A nanobody against a DUF1330 domain-containing protein

The binder covers a patch on a DUF1330 domain-containing protein from Pseudomonadota, made up of one face of a helix, a neighbouring strand and the loops beside them. All structures and binding effects here are computed, so however reasonable they look, none has been measured.

Target sequence: MSAFVVALARIDINNRNLQTYIKKSEKLAEEYGGQYIIRGPSDTIIEGDYLIDRSLVVLEFTTLAKAESFFFSDSYQKEIKPLRAGTGIYDVAIYEAP

Starting nanobody: QVQLQESGGGLVQAGGSLRLSCAASGGTLSTYTVAWFRQAPGKAREFAAGIIWSTGRTDYEDSVKGRFTISRDNAKNTMYLQMNSLKPEDTAVYYCAASTVSSLYYARNENLLDYWGKGTQVTVSS

The predicted pose of the binder on its target:
Amino acid sequence: MSAFVVALARIDINNRNLQTYIKKSEKLAEEYGGQYIIRGPSDTIIEGDYLIDRSLVVLEFTTLAKAESFFFSDSYQKEIKPLRAGTGIYDVAIYEAP
Amino acid sequence: QVQLQESGGGLVQAGGSLRLSCAASGGTLSTYTVAWFRQAPGKAREFAAGIIWSTGRTDYEDSVKGRFTISRDNAKNTMYLQMNSLKPEDTAVYYCAASTVSSLYYARNENLLDYWGKGTQVTVSS
Repeated sequence: MSAFVVALARIDINNRNLQTYIKKSEKLAEEYGGQYIIRGPSDTIIEGDYLIDRSLVVLEFTTLAKAESFFFSDSYQKEIKPLRAGTGIYDVAIYEAP
Repeated sequence: QVQLQESGGGLVQAGGSLRLSCAASGGTLSTYTVAWFRQAPGKAREFAAGIIWSTGRTDYEDSVKGRFTISRDNAKNTMYLQMNSLKPEDTAVYYCAASTVSSLYYARNENLLDYWGKGTQVTVSS
């Protein structure tokens, strides 16, 4: 079943460490067979305030195992994730499709 | 590894048209977001138009909307910029650029573009 790493984040796209994070996370995700379906701000806010000024990330993998292997890899956890430290506010979870 | 080569620049009178090409070699653009940037004399390089290769989704800077059209040709591994109703303020060096980041929003930031062509001069005379 497909699985998704989903994030909502308030970020400053002009931050140089965040820019490096974006490039490296994209490359690593591809190596694990991941595909970014959504990566950016909302086009239209319909209801509620929580999504205002937040970027949405939806990163798809073919299986839950691949999504978890990417996210918990040493490459992501030790090399890439620290690049976004202090660059914003992040809420992240992994979801499996039914 | 992708190498980008712009062509089609030149001198044109205001109101005229030009078509720029960006040919890629050393790899396919099929997984890239590809963009045109331009740099007017004495100014910062700025985003003009972009396209996600796989979906064909496009984005434009407001100052060129309705006048410029970005397109792609998969068979030729080439991106185009059709520039119509040209104005003197369109005078700039035009650069082709590409990124592995799958986002038109992020592609507006030049620091997120991984590959750059050498640029082609467009001069629009009064």

Numbering runs sequentially along each chain and follows no antibody scheme. The starting nanobody meets the target through its CDR3 loop, which lies against the helix at Gln19, Ile22, Lys23 and Glu26, the strand at Arg39, and the loops at Ile13, Asn14 and Pro41. Each variant is made from the best design so far and compared with it.

1. V101T + N109M + L112V changes three CDR3 residues. Val101 and Leu112 both rest against the target's Ile22 and Lys23, Leu112 also reaches Gln19, and Asn109 hydrogen-bonds to the target's Asn14. Predicted affinity falls sharply, and the starting design stays. The variant has no reliable docked position. A more polar residue at 101 and a shorter one at 112 may weaken the nonpolar cover over the helix, but the three effects cannot be separated.

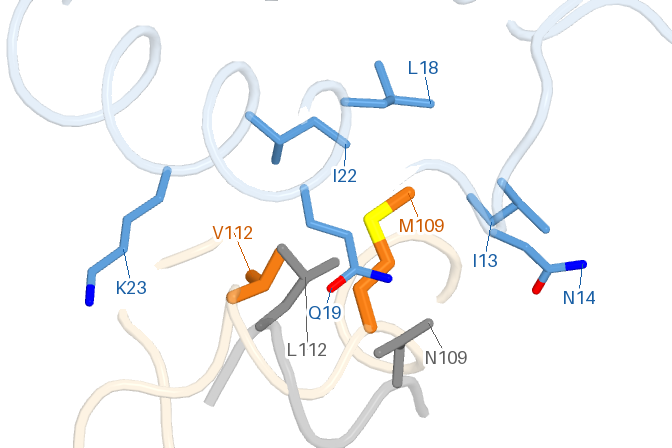
N109M and L112V are shown near the target's Ile13, Asn14, Gln19, Ile22 and Lys23, with old side chains gray, new ones orange and target residues blue. These views use one predicted model apiece and draw its polar contacts as dashes; the description keeps to bonds found in a majority of the models.

2. Y105D puts a small acid in place of the CDR3 tyrosine that lies against the target's Pro41. Predicted affinity falls, so Tyr105 is kept. The model cannot place this binder with confidence. Aromatic rings sit well against proline, and aspartate probably offers too little nonpolar surface to do the same job.

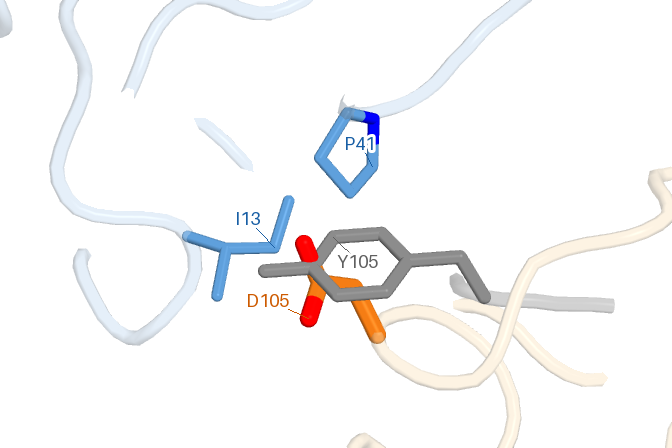
Y105D is shown with the target's Ile13 and Pro41.

3. S102R replaces a serine that hydrogen-bonds to the target's Glu26 through both backbone and side chain. The result is a fall in predicted affinity, and the serine stays. No dependable pose emerges. Although arginine complements glutamate in charge, its length may be incompatible with the close approach that serine allows.

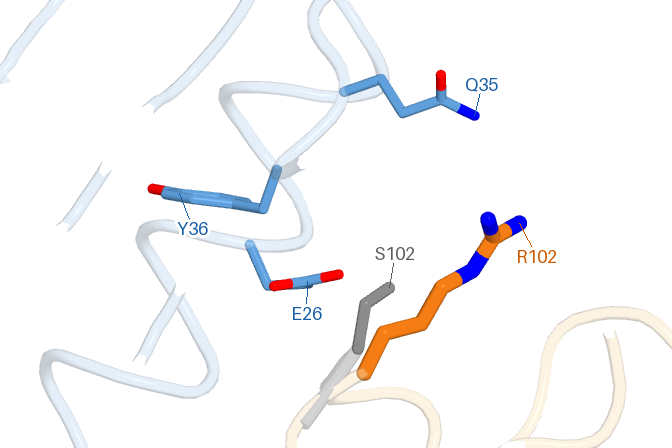
S102R is shown with the target's Glu26, Gln35 and Tyr36.

4. V101L + N111T + L112A alters residues that all face the helix. Val101 and Leu112 share the target's Ile22 and Lys23, and Asn111 makes a backbone hydrogen bond to Lys23. Predicted affinity drops steeply and the set is discarded. The binding geometry is too uncertain to read. Cutting Leu112 back to alanine removes much nonpolar surface and is a plausible cause, though no replacement is isolated.

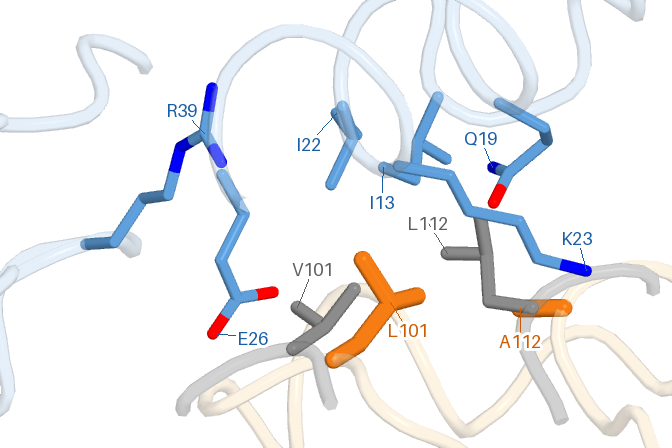
V101L and L112A are shown with target residues including Gln19, Ile22, Lys23 and Glu26.

5. V101L + Y106F + N109Y lengthens the valine beside the target's Ile22 and Lys23, removes the hydroxyl from the ring that meets Ile13, Ile22 and Arg39, and replaces the asparagine bonded to Asn14. Predicted affinity rises, and this becomes the best design so far. Leu101 now touches Ile22 and Glu26, Phe106 keeps the tyrosine's partners, and Tyr109 leans on Ile13. The hydrogen bonds from the binder's Ser102 to Glu26 and from its Ser103 to the Arg39 backbone disappear. Better nonpolar contact around the two isoleucines may outweigh that loss, but the credit belongs to the set. Its presence here also shows that Leu101 does not by itself rule out a gain.

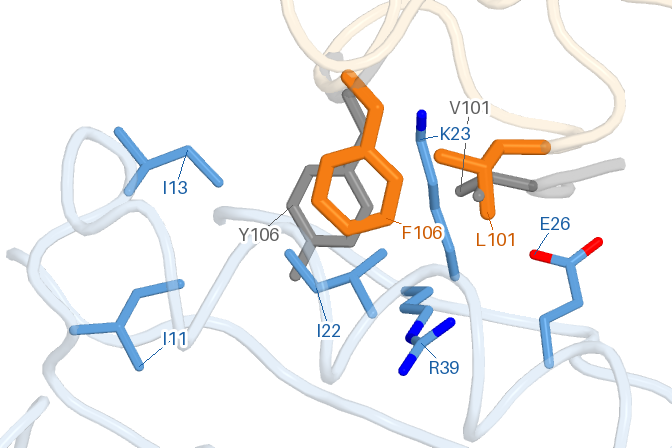
Y106F and V101L are shown with target residues including Ile13, Ile22, Lys23, Glu26 and Arg39.

6. Y105I tries a branched aliphatic residue where tyrosine now touches both Ile13 and Pro41 of the target. This time predicted affinity falls, and the tyrosine remains. Ile105 only grazes Pro41 and loses Ile13. Being hydrophobic is apparently not enough here, and the reach and flat face of the ring probably matter.

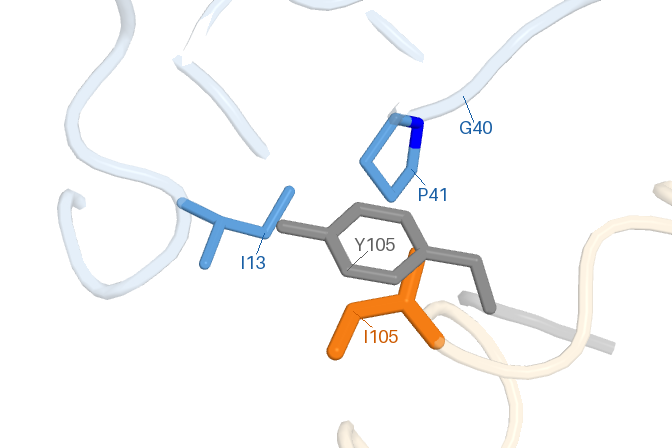
Y105I is shown with the target's Ile13, Gly40 and Pro41.

7. T31D adds a negative charge in CDR1, at a threonine with no consistent contact with the target. Predicted affinity is essentially unchanged, and the replacement is not carried forward. Asp31 also stays clear of the target. Elsewhere the binder's Arg57 gains a salt bridge to the target's Asp43, with no evident benefit.

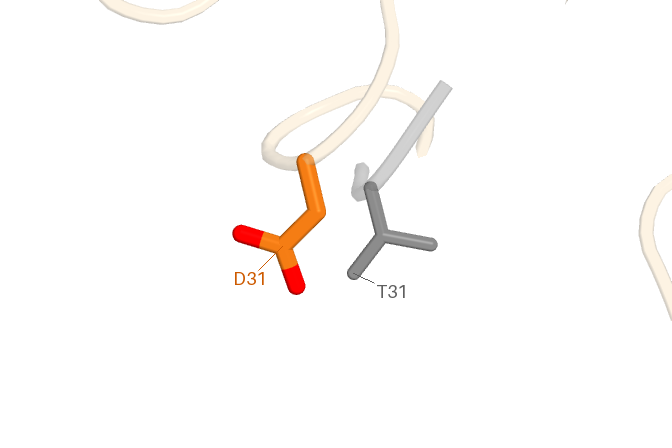
T31D is shown with no target residue close enough to be drawn.

8. I52K places a lysine in CDR2, where the isoleucine makes no lasting contact with the target. Predicted affinity rises sharply, and Lys52 joins the best design so far. The lysine makes no lasting contact either, yet Ser102 regains its hydrogen bonds to the target's Glu26, and Ser103 its bond to the Arg39 backbone. This single replacement accounts for the gain, apparently indirectly. It may help CDR3 settle into its binding shape, but the contacts do not reveal how.

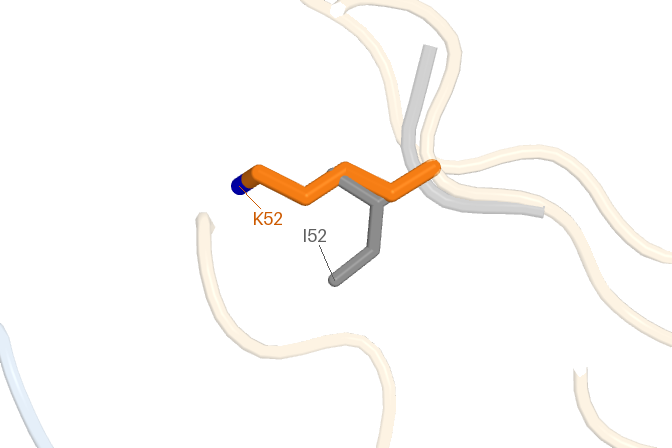
I52K is shown with no target residue near enough to appear.

9. F106M + Y109S + L112F changes the residues around the target's two isoleucines. Phe106 touches Ile13, Ile22 and Arg39, Tyr109 touches Ile13, and Leu112 covers Gln19, Ile22 and Lys23. A large fall in predicted affinity follows, and none of the three is kept. The complex cannot be modelled with confidence. Removing both rings from beside Ile13 could be responsible, as could the extra bulk at 112.

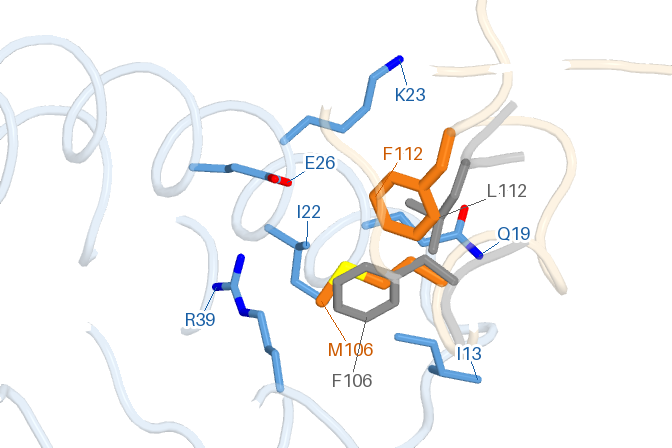
L112F and F106M are shown with target residues including Ile13, Gln19, Ile22, Lys23 and Arg39.

10. L101D introduces an acid at the leucine that now spans the target's Ile22, Lys23 and Glu26. Predicted affinity falls a long way, so leucine stays. Asp101 keeps only a faint contact with Glu26, Ser102 loses its hydrogen bonds to that residue, and Phe106 parts from Ile13. The likely cost is lost nonpolar contact together with repulsion from Glu26, which the nearby Lys23 does not appear to offset.

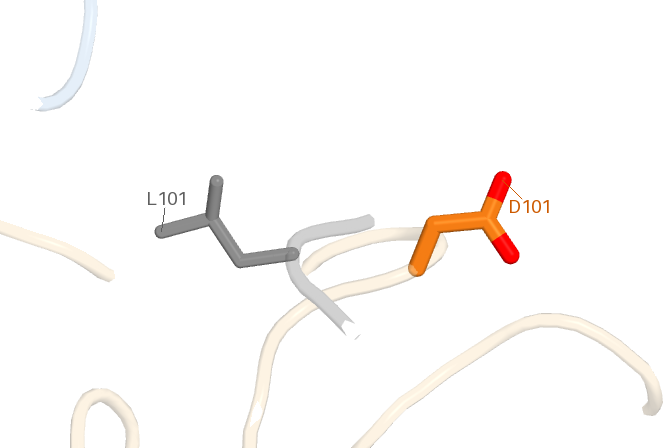
L101D is shown with the old binder laid onto the new pose and no target residue close enough to be drawn.

11. L101F puts a larger, aromatic side chain at the same leucine, over the target's Ile22, Lys23 and Glu26. Predicted affinity again falls sharply, and the replacement is dropped. Phe101 touches the same residues, so the contacts alone do not explain the loss. A rigid ring may simply fit this part of the helix less well than leucine.

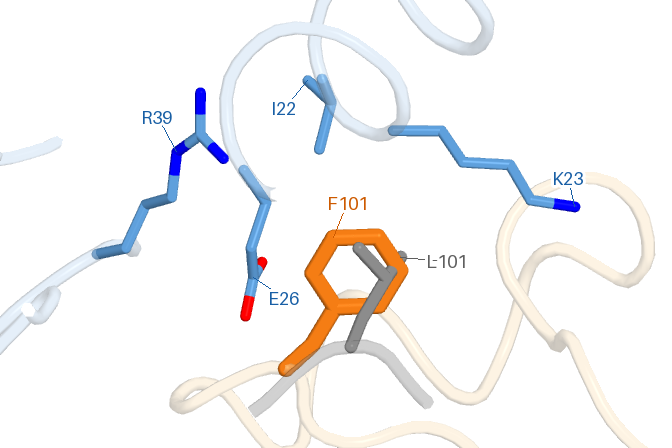
L101F is shown with the target's Ile22, Lys23, Glu26 and Arg39.

12. S102V + F106Y + L112F removes the serine hydroxyl bonded to the target's Glu26, restores a hydroxyl to the ring beside Ile13, Ile22 and Arg39, and enlarges the leucine over Gln19, Ile22 and Lys23. The fall in predicted affinity is large, and the best design so far stands. Val102 lies against Tyr36 and Arg39 with no bonds to Glu26. Tyr106 keeps the same partners and Phe112 adds Ile13, but the unchanged Leu101 loses its hold on the helix. The new nonpolar contacts seem a poor exchange for those lost, though no one replacement can be blamed.

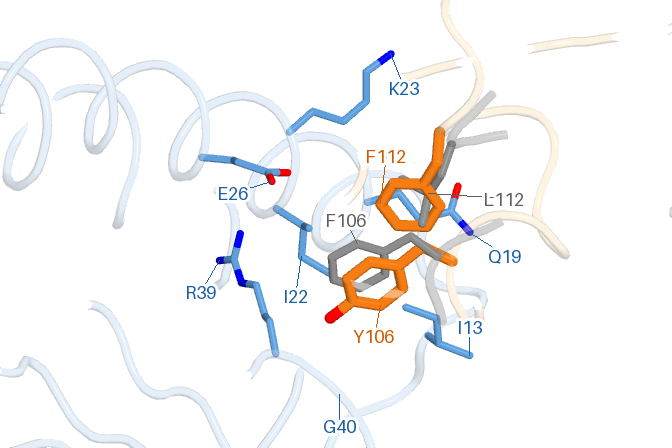
L112F and F106Y are shown with target residues including Ile13, Gln19, Ile22, Lys23 and Arg39.

13. Y105F + F106Y + Y109N changes three rings: Tyr105, now over the target's Gly40 and Pro41, Phe106 against Ile13, Ile22 and Arg39, and Tyr109 against Ile13. Predicted affinity falls markedly, and all three stay as they were. Phe105 touches Ile13 and Pro41, Tyr106 keeps the same neighbours, and Asn109 merely brushes Ile13, Asn14 and Gln19. Weaker cover of Ile13 from position 109 is one likely cause, but the moved hydroxyl may also contribute.

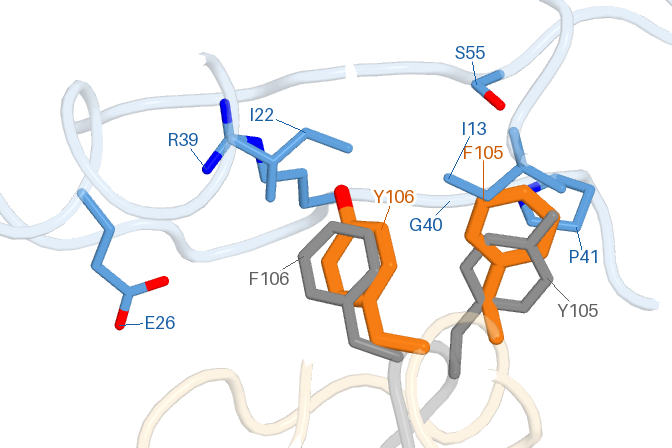
F106Y and Y105F are shown with target residues including Ile13, Ile22, Arg39, Gly40 and Pro41.

14. Y105L substitutes leucine for the tyrosine over the target's Gly40 and Pro41. It brings a steep fall in predicted affinity and is not retained. Leu105 touches Ile13 and leaves both former partners. Together with the aspartate and isoleucine variants, this suggests that the glycine and proline surface is best covered by a broad ring.

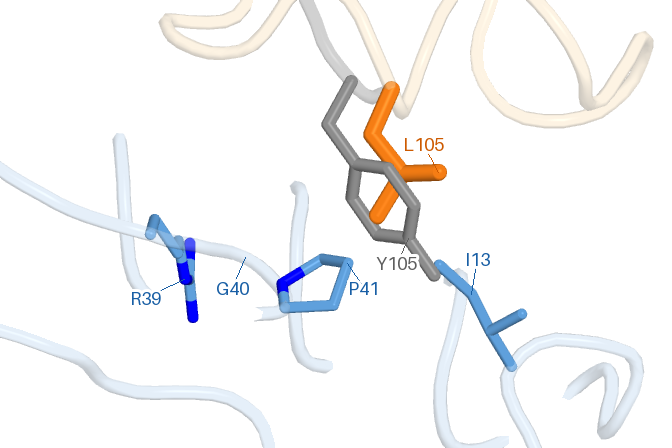
Y105L is shown with the target's Ile13, Arg39, Gly40 and Pro41.

15. L112P puts proline in place of the leucine covering the target's Gln19, Ile22 and Lys23. Predicted affinity falls heavily, leaving Leu112 in place. Pro112 reaches only Gln19, and Leu101 also loses Ile22 and Lys23. The binder's Asn111 gains contact with Gln19 and hydrogen bonds to Thr20 and the Arg16 backbone, but these do not compensate. Proline is short and restricts the backbone, so it probably disturbs how both leucines meet the helix.

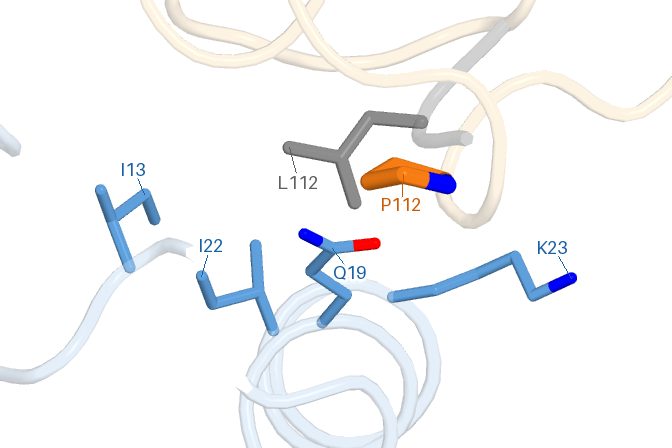
L112P is shown with the target's Ile13, Gln19, Ile22 and Lys23.

16. L101H + S102H + N111F introduces three rings along the helix. Leu101 touches the target's Ile22, Lys23 and Glu26, Ser102 bonds to Glu26, and Asn111 bonds to Gln19 and, through its backbone, to Lys23. Here predicted affinity falls by a wide margin, and the set is rejected. The binder shifts on the target, leaving His101 with just a glancing contact at Tyr36. His102 still bonds to Glu26, though no longer through its backbone. Phe111 lies over Gln19, Ile22 and Lys23 and keeps its backbone bond, while Phe106 loses Ile22 and Leu112 loses Gln19 and Lys23. The combined bulk probably pushes the loop out of its seat.

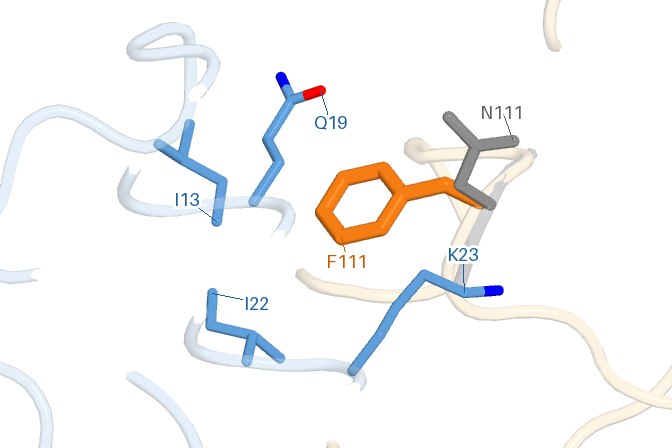
N111F is shown with the target's Ile13, Gln19, Ile22 and Lys23, with the old binder laid onto the new pose.

17. R57I replaces a CDR2 arginine that only skims the target's Asp43. Predicted affinity holds about level, and the replacement is not adopted. Ile57 has no regular partner on the target, while the binder's Asn111 picks up a contact with Arg16. As in variant 7, pairing with Asp43 seems to matter little.

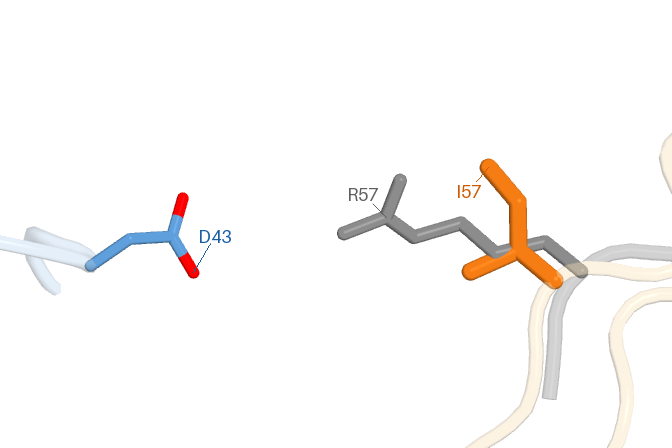
R57I is shown with the target's Asp43.

The best design overall is variant 8, which carries I52K + V101L + Y106F + N109Y. Its interface is modelled with confidence, and its predicted affinity is far above that of the starting nanobody.

Final nanobody: QVQLQESGGGLVQAGGSLRLSCAASGGTLSTYTVAWFRQAPGKAREFAAGIKWSTGRTDYEDSVKGRFTISRDNAKNTMYLQMNSLKPEDTAVYYCAASTLSSLYFARYENLLDYWGKGTQVTVSS

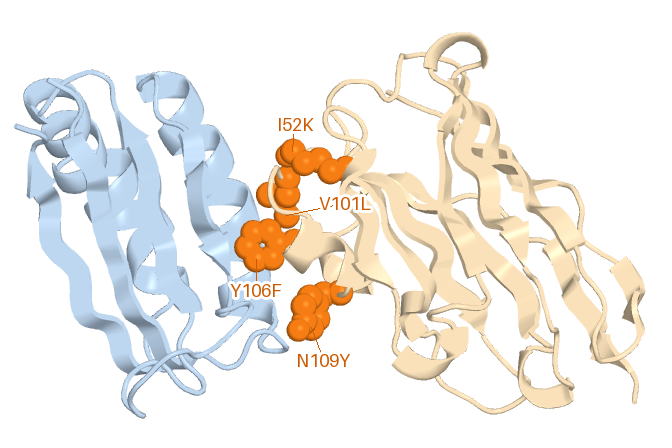
The whole final complex is shown with the target pale blue, the binder pale orange and the side chains that differ from the start as orange spheres.

For this target, the predictions favor a closely fitted nonpolar CDR3 surface over Ile13, Ile22 and the stem of Lys23. Leucines at binder positions 101 and 112 cover the helix, Phe106 spans the two isoleucines and Arg39, and Tyr109 adds cover on Ile13. Support for those two rings comes only from combined replacements. Position 105 favors tyrosine, lying over the target's Gly40 and Pro41.

Polar contacts frame this surface. A small serine at 102 bonds to the target's Glu26, Ser103 to the Arg39 backbone, and Asn111 to Gln19 and Lys23, while Asp114 forms a salt bridge with Lys23. Ser103 and Asp114 are never varied, so their contribution is untested. Away from the contact surface, the predictions strongly favor lysine over isoleucine at 52, whereas the replacements at 31 and 57 make little difference.

The predictions argue against aspartate or phenylalanine at 101, arginine at 102, aspartate or branched aliphatic residues at 105, and proline at 112. They also give no reason to pursue new contacts at the edge of the site at the expense of the leucines' fit on the helix.